# Nanobody design against an Apple domain-containing protein

The surface this nanobody covers on its target, an Apple domain-containing protein from Eubacteriales, has two main parts: an exposed strand that offers backbone hydrogen bonds, and a neighbouring helical face that mixes hydrophobic and polar side chains. All structures and binding outcomes here are computed predictions, not measurements.

Target sequence: METTEVLYTRNFTDLGPLQSAHVLQYALTTDPGCAFRYGVSVTVLQAGGRDTQSCRAICDTQEGTCRLLVFLWENAVEPCAVRGIVEDIRRAGLLPCGAEE

Starting nanobody: QVQLVESGGGMVQPGGSLRLSCAASGFTFSDATMSWVRRAPGKGPEWVSTILKTYGFTSYADSVKGRFTISRDNAKNTLYLQMNSLKPEDTALYYCTADLNLGYGPTSDSERYWGQGTQVTVSS

Folding the sequences together gives this model.
């Protein structure tokens, strides 16, 4: 059974027409059928809805994946940016875990 | 007194190029993740590109990939957006944003600072 567990969040206040109040959620994903079973998911929650983007099944350890989540959380990475940034990290050889090449 | 001041906008023909700059002050620039966000007339904000504080990793909206390049010069406290092959759909007010991490622990309040924007108009 696939699972998703929110571990870190960021709260943003309303700043008028440029920024509505919203929450970013950073979640660990687990896909038991994969050798590299752990991944990351970023969700933005706001009054008008939600958007989620995920990089599933990219790491072989939960600990390494959580370090990646901390990195994404520290940089306030949004759902729309997460796939490009994780791809750049992978290409640079900087994933904190064993990974599918 | 965080300040972000965008410049480099203007009118340009389709297919043309512009380079936007964002001069930052009032915070440690190298500690911020920087983004460009645009707002077309009558529309909400649309994310364009982000460059992280660490290693300079970048990401782009699909609509601008291959045409726009985000970069930063931490020595000059300046963020850039090189825009090539401009289209009428790129017409918008372009904002620079800075994201600062102000908290500890798994839940934090974030400060996102916005500039006033610079107008880009692409028309024949």
């Amino acid at each position: 059974m696939e699972t998703t567990e929110v571990l870190y969040t960021r709260n943003f206040t309303d700043l008028g027409p440029l920024q509505s109040a919203h929450v970013l959620q950073y979640a660990l994903t687990t896909d038991p059928g994969c050798a590299f079973r752990y991944g990351v998911s970023v969700t933005v929650l706001q009054a008008g809805g939600r958007d989620t983007q995920s990089c599933r099944a990219i790491c072989d350890t939960q600990e390494g994946t959580c370090r990646l989540l901390v990195f994404l959380w520290e940089n306030a990475v949004e759902p729309c940016a997460v796939r490009g940034i994780v791809e750049d990290i992978r290409r640079a050889g900087l994933l904190p875990c064993g990974a599918e090449e | 007194q965080v300040q972000l001041v965008e410049s480099g906008g203007g009118m340009v023909q389709p297919g043309g190029s512009l380079r936007l700059s964002c001069a930052a002050s009032g915070f440690t620039f190298s500690d911020a993740t920087m983004s460009w966000v645009r707002r077309a007339p009558g529309k909400g904000p649309e994310w364009v590109s982000t460059i992280l504080k660490t290693y300079g990793f970048t990401s782009y909206a699909d609509s601008v990939k291959g045409r726009f390049t985000i970069s930063r010069d931490n020595a000059k406290n300046t963020l850039y957006l090189q825009m090539n092959s401009l289209k009428p759909e790129d017409t918008a007010l372009y904002y620079c944003t800075a994201d600062l991490n102000l908290g500890y622990g798994p839940t934090s309040d974030s400060e996102r600072y916005w500039g006033q924007g610079t107008q880009v108009t692409v028309s024949s």

Numbering runs sequentially along each chain and follows no antibody scheme. In the starting design, CDR3 pairs with the strand at target T9 and N11, CDR2 lies across target F71, I85 and I89, and CDR1 reaches target N75. Each trial mutates the template, meaning the best design so far. Residues belong to the binder unless marked as the target's.

## CDR3 along the target strand

Trial 1 is P106G, which in this model leaves the binder about as good at binding the target as before. The proline rests against target Y8 and makes a backbone hydrogen bond with target T9. Glycine gives up the packing but keeps the bond, suggesting that the main chain matters more than the ring here. The template keeps P106.

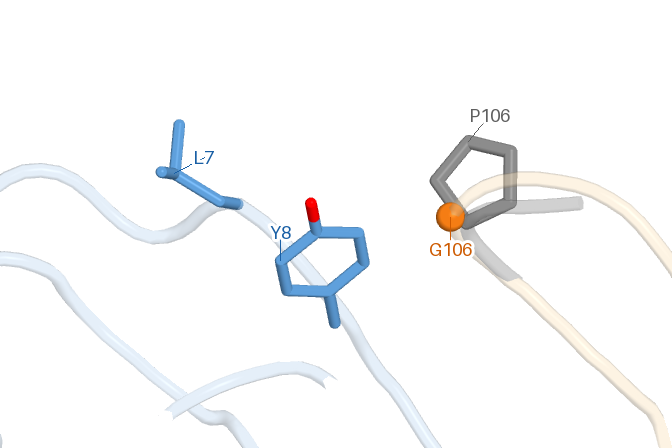
P106G beside target L7 and Y8, with the old side chain in gray, the new one in orange and target residues in blue. These views use one predicted model apiece and draw its polar contacts as dashes; the discussion ignores those that don't recur across predictions.

In trial 2, the G105D form is predicted to grip the target about as tightly as the template. Glycine and aspartate both only graze target W73. Some contacts elsewhere drop out, including the hydrogen bond from T107 to target T9, at no evident cost. The mutation is not kept.

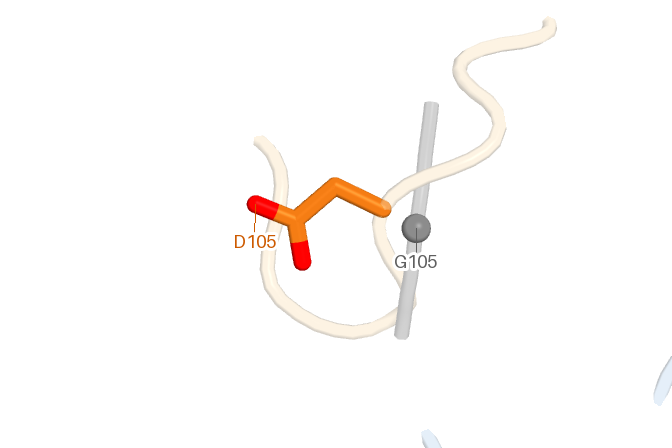
G105D, with no target residue near enough to be drawn.

In trial 3, the S108D variant's modelled grip is essentially no tighter or looser than before. Aspartate preserves serine's backbone pairing with target T9 and N11 and adds contact with target W73, while N101 loses its packing against target R10. Main-chain bonds need no particular side chain, which may explain the tolerance. S108 stays.

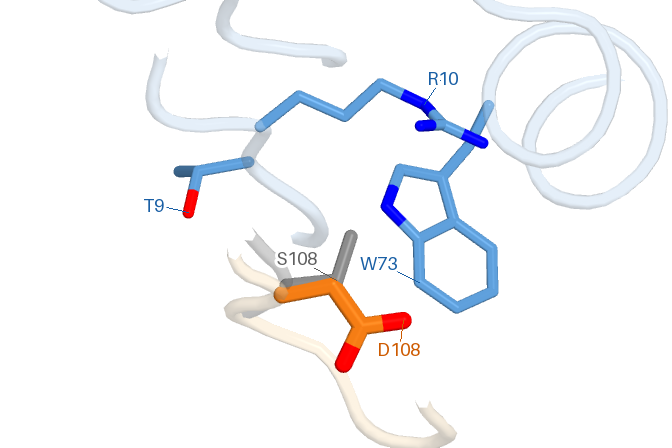
S108D with target T9, R10 and W73.

In trial 4, the N101D variant shows roughly unchanged predicted binding. Asparagine lies against target R10, whereas aspartate hardly reaches it. An acid near an arginine might be expected to form a salt bridge, but none appears, and the template keeps N101.

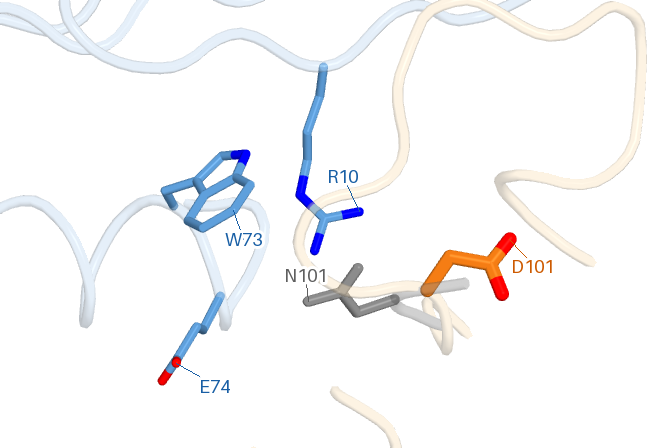
N101D with target R10, W73 and E74.

## The edge of CDR2 and the flanks of CDR3

Trial 5, S59I/L100Y, weakens predicted affinity. In CDR2, S59 hydrogen-bonds to the backbone of target A81. Isoleucine still sits against target A81 and I85 but has no hydroxyl for that bond, and W47, L52 and F57 each lose some packing. CDR3 position 100 only brushes target R10 with either residue, so S59I is the likelier cause, though it is not tested alone. Neither mutation is kept.

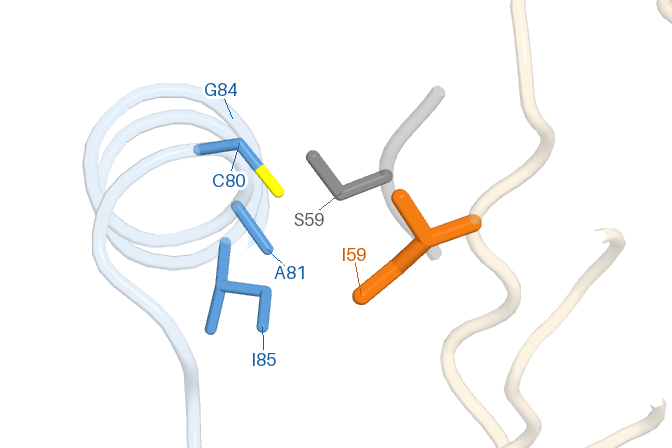
S59I with target C80, A81, G84 and I85.

Following P106F/R112L in trial 6, the complex shows severely impaired predicted binding. In the template, P106 lies on the target strand, while R112 leans on target F12 and forms a salt bridge with target E78. The variant cannot be placed reliably on the target, so its contacts are unknown. Losing the charge pair and crowding the strand with a phenyl ring are both plausible causes. The pair is discarded.

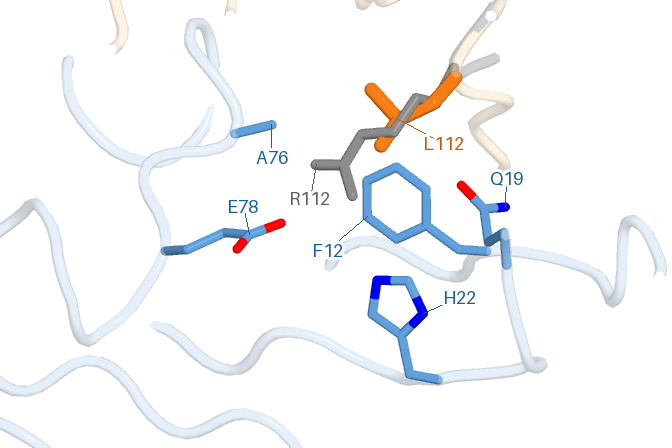
R112L with target F12, Q19, H22, A76 and E78.

Trial 7 is T107N/S110A, which in this model appears to leave the binder far better at binding the target. Asparagine keeps threonine's hydrogen bond to target T9. Alanine trades serine's hydrogen bond to target R10 for packing against it, and retains the contact with target F12 and the backbone bond with target N11.

Elsewhere, T54 gains a backbone hydrogen bond to target N75 and N101 bonds to the backbone of target E74, while T33, Y55 and F57 lose contacts and D99 comes close to the like-charged target E78. The gain may reflect this broader resettling, and neither mutation can be credited alone. Both enter the template.

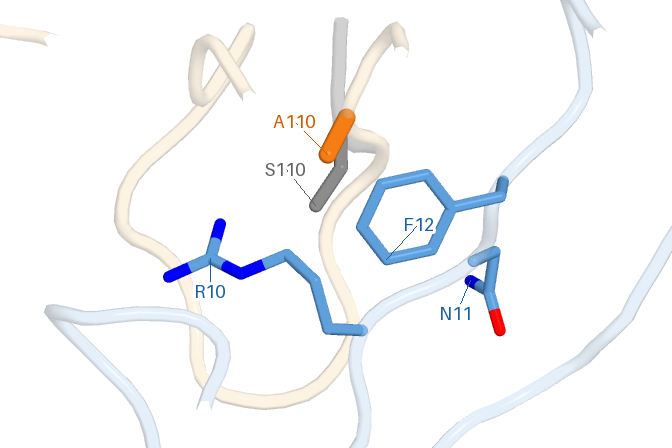
S110A with target R10, N11 and F12.

In trial 8, the E111D form is predicted to grip the target less tightly. Glutamate only skims target F12, and the shorter aspartate makes no consistent contact, so direct interactions explain little. The cost may be indirect, since D99 loses its packing against target F12 and N101 its hydrogen bond to target R10. E111 stays.

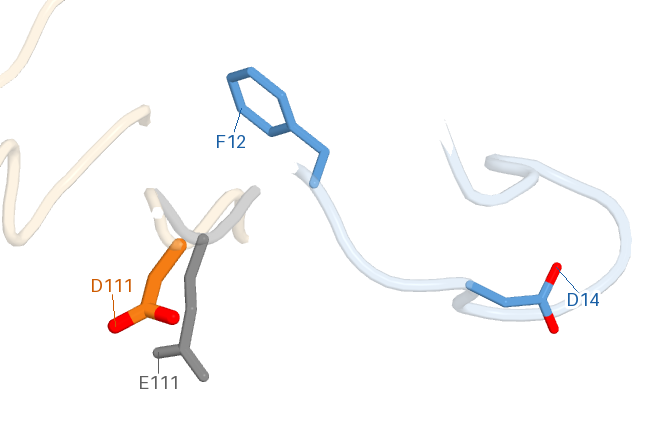
E111D with target F12 and D14.

In trial 9, the D99T variant's computed grip is tighter than before. Both residues contact target F12, but aspartate also holds a negative charge near target E78. Neutral threonine probably helps by removing that repulsion while keeping the packing. R112 also gains a hydrogen bond to target H22, and framework W114 gains one to target Q19. D99T joins T107N/S110A in the template.

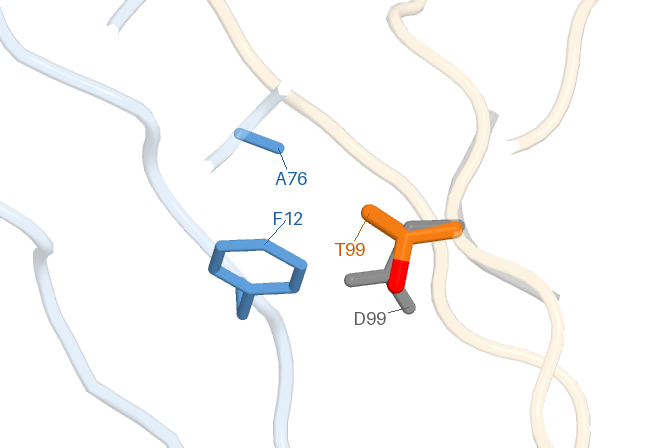
D99T with target F12 and A76.

## Side chains facing the strand and the adjacent helix

In trial 10, the T54E/N107Q variant shows about the same predicted binding as the template. T54 in CDR2 touches target F71 and hydrogen-bonds to target N75, whereas glutamate finds no stable partner. At 107, the longer glutamine loses the hydrogen bond to target T9. The contacts do not explain why these losses are tolerated. Neither mutation is kept.

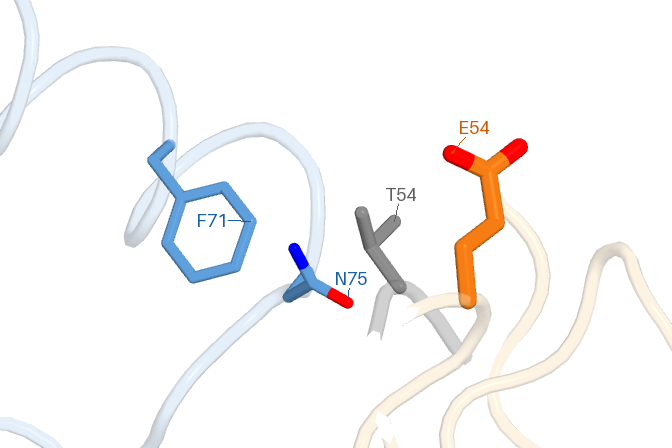
T54E with target F71 and N75.

Trial 11, A110D, lowers predicted affinity. Aspartate still packs against target R10 and F12, and it adds a salt bridge with that arginine. However, its backbone bond with target N11 disappears, as do the backbone bond from S108 to target T9, the packing of P106 against target Y8 and the hydrogen bond from N101 to target R10. The new charge pair apparently cannot pay for disturbed strand pairing. A110 stays.

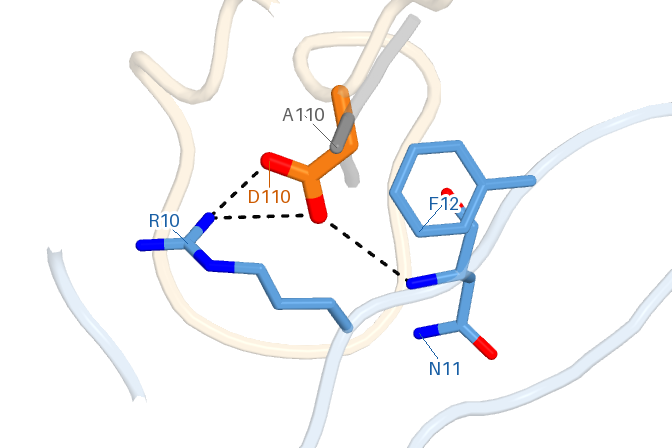
A110D with target R10, N11 and F12.

Following Y104F/G105Y in trial 12, the modelled complex shows essentially unchanged binding. Both CDR3 positions make only glancing contact with target W73, before and after. Removing a hydroxyl and adding a ring probably matter little this far out on the rim. The template is unchanged.

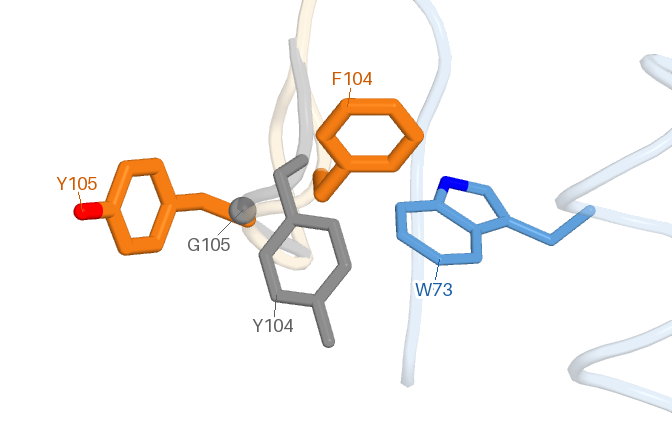
Y104F and G105Y with target W73.

## CDR1 and CDR2 on the helical face

Trial 13 is T54I/F57K, which in this model leaves the binder worse at binding the target. F57 lies in a largely hydrophobic patch formed by target F71, I85, D88, I89 and L94. Lysine loses target F71 and L94 and forms no salt bridge with target D88. Isoleucine at 54 gives up the contact with target F71 and the hydrogen bonds to target N75, but similar losses are tolerated in trial 10, so the missing ring is the likelier cause. Neither mutation is kept.

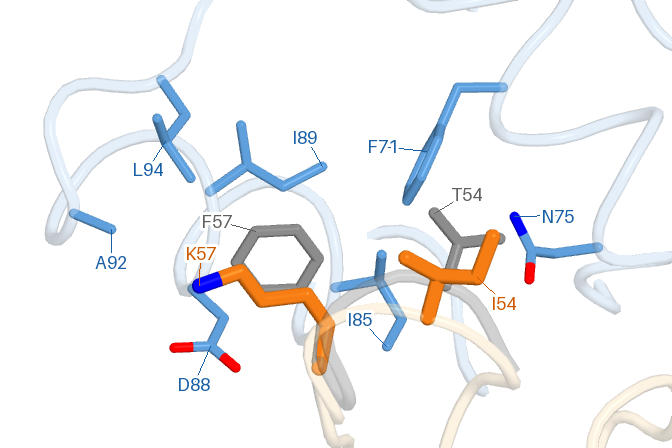
F57K and T54I with target F71, N75, I85, D88, I89, A92 and L94.

In trial 14, the S59T/T99S form is expected to hold the target less tightly. Threonine at 59 keeps the packing but, despite its hydroxyl, loses the bond to the backbone of target A81, and F57 loses touch with target I85. In CDR3, serine at 99 lacks threonine's methyl group and scarcely reaches target F12. Either change could account for the result, and both are dropped.

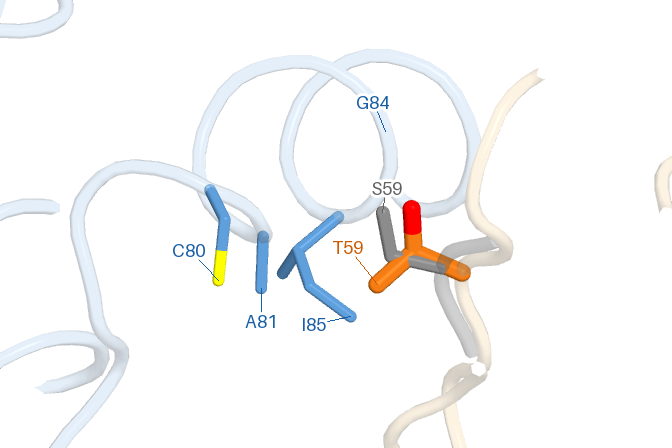
S59T with target C80, A81, G84 and I85.

In trial 15, the T33H variant's predicted grip is far looser than before. Histidine keeps this CDR1 position's hydrogen bond to the backbone of target N75 and adds packing against target N75 and A76. Meanwhile, K53 loses its hydrogen bonds to target E74 and N75 along with its packing there. The larger ring seems to displace part of CDR2, and new bonds from D109 to the target strand do not compensate. T33 stays.

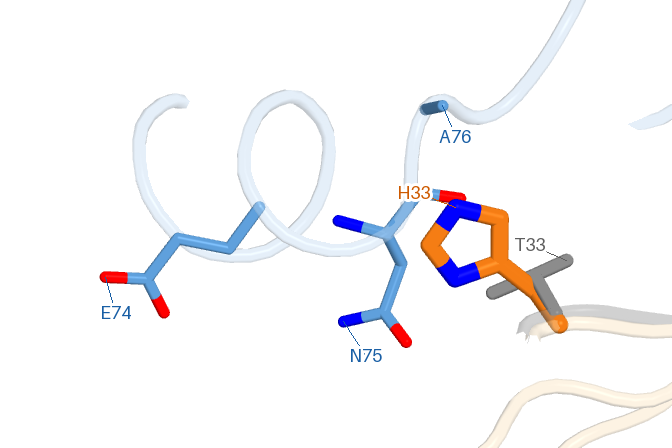
T33H with target E74, N75 and A76.

## Across CDR3 and CDR2

In trial 16, the N101L/A110S variant shows little change in computed binding. Leucine replaces asparagine's hydrogen bonds to target R10 and E74 with packing alone. Serine at 110 regains its bond to target R10, and S108 and D109 add bonds to target N11. These changes may offset one another, and the result cautions against crediting alanine alone for trial 7. The template is retained.

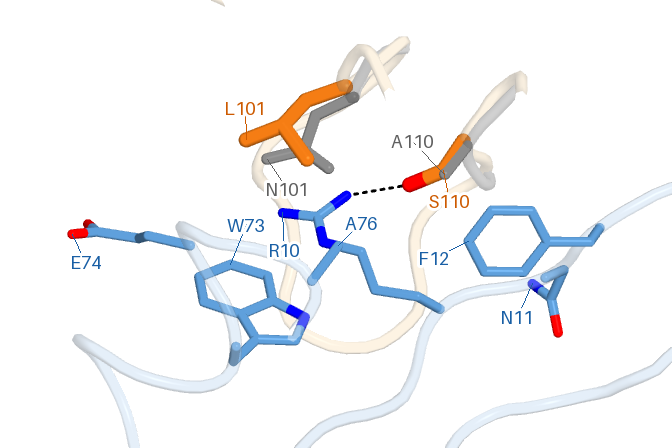
N101L and A110S with target R10, N11, F12, W73, E74 and A76.

Trial 17, F57W/Y104D, leaves predicted affinity about as it is. Tryptophan loses target I85 but, unlike lysine, still covers target F71 and L94, consistent with this patch favoring an aromatic ring. Position 104 remains at the fringe of target W73. T58 loses its backbone bond to target D88, while S108 gains a bond to target R10. Neither mutation is carried forward.

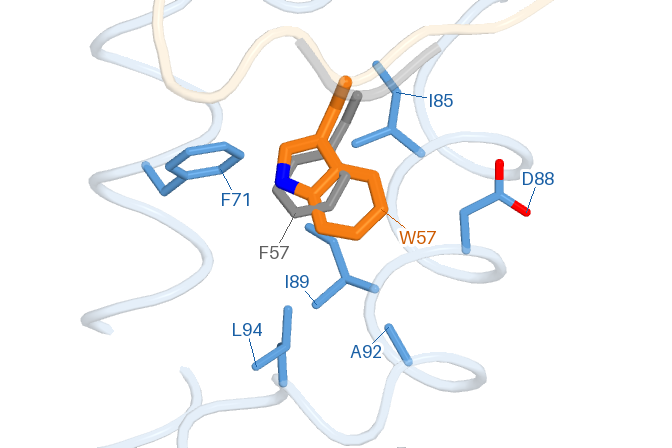
F57W with target F71, I85, D88, I89, A92 and L94.

Following S59W/P106E in trial 18, the complex shows greatly impaired predicted binding. Glutamate at 106 preserves proline's contacts with target Y8 and T9, which points toward position 59. Tryptophan there reaches target C80 but loses the hydrogen bond to target A81. W47, F57 and T58 also lose contacts with target A81, I85 and D88 respectively, as though the bulky ring wedges the binder away from the helix. The pair is discarded.

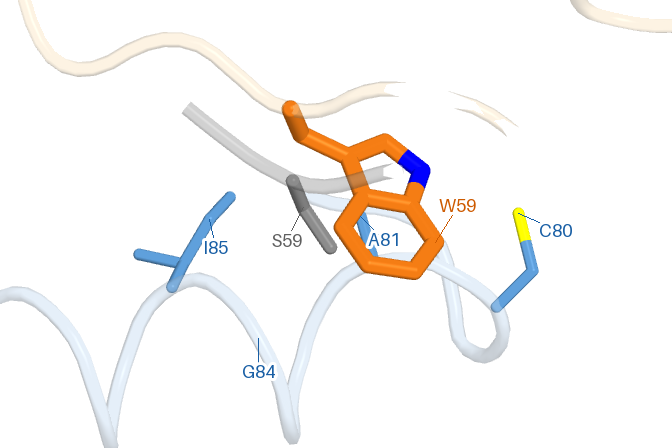
S59W with target C80, A81, G84 and I85.

## The whole interface

The best design is the template from trial 9, carrying D99T/T107N/S110A. It is predicted to bind far better than the starting nanobody, and its interface is modelled with confidence.

Final nanobody: QVQLVESGGGMVQPGGSLRLSCAASGFTFSDATMSWVRRAPGKGPEWVSTILKTYGFTSYADSVKGRFTISRDNAKNTLYLQMNSLKPEDTALYYCTATLNLGYGPNSDAERYWGQGTQVTVSS

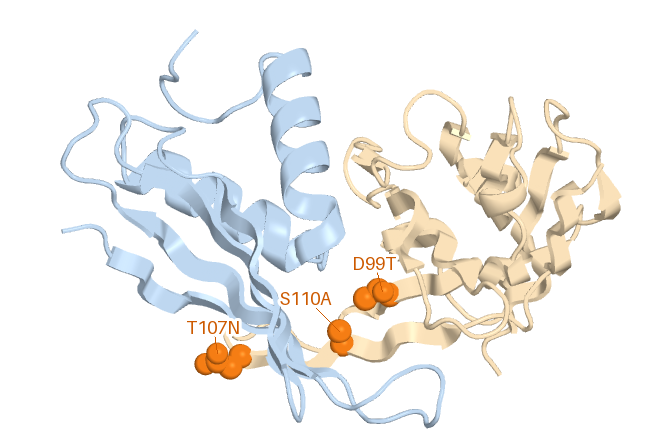
The whole final complex, with the target in pale blue, the binder in pale orange and side chains that differ from the start as orange spheres.

Along the strand, the predictions favor a CDR3 whose backbone at 106, 108 and 110 stays paired with target T9 and N11. Asparagine at 107 with a small neutral residue at 110 suits this arrangement. Position 99 does best with threonine, which is uncharged near target E78 and large enough to reach target F12. Glutamate is preferred to aspartate at 111, and R112 appears worth keeping for its salt bridge, although it is never changed alone. Positions 104 and 105 tolerate varied side chains without gain.

On the helical face, the predictions favor a compact threonine at 33, an aromatic ring at 57 and serine at 59, supported by packing from W47 and L52 and hydrogen bonds from K53. The evidence at 57 and 59 comes from paired mutations, but every replacement of S59 loses the bond to target A81 and belongs to a variant with weaker predicted binding. The changes to avoid are added bulk at 33 or 59, lysine at 57 and aspartate at 99 or 110. A side chain that gains a contact of its own can still lower predicted affinity if it unseats its neighbours.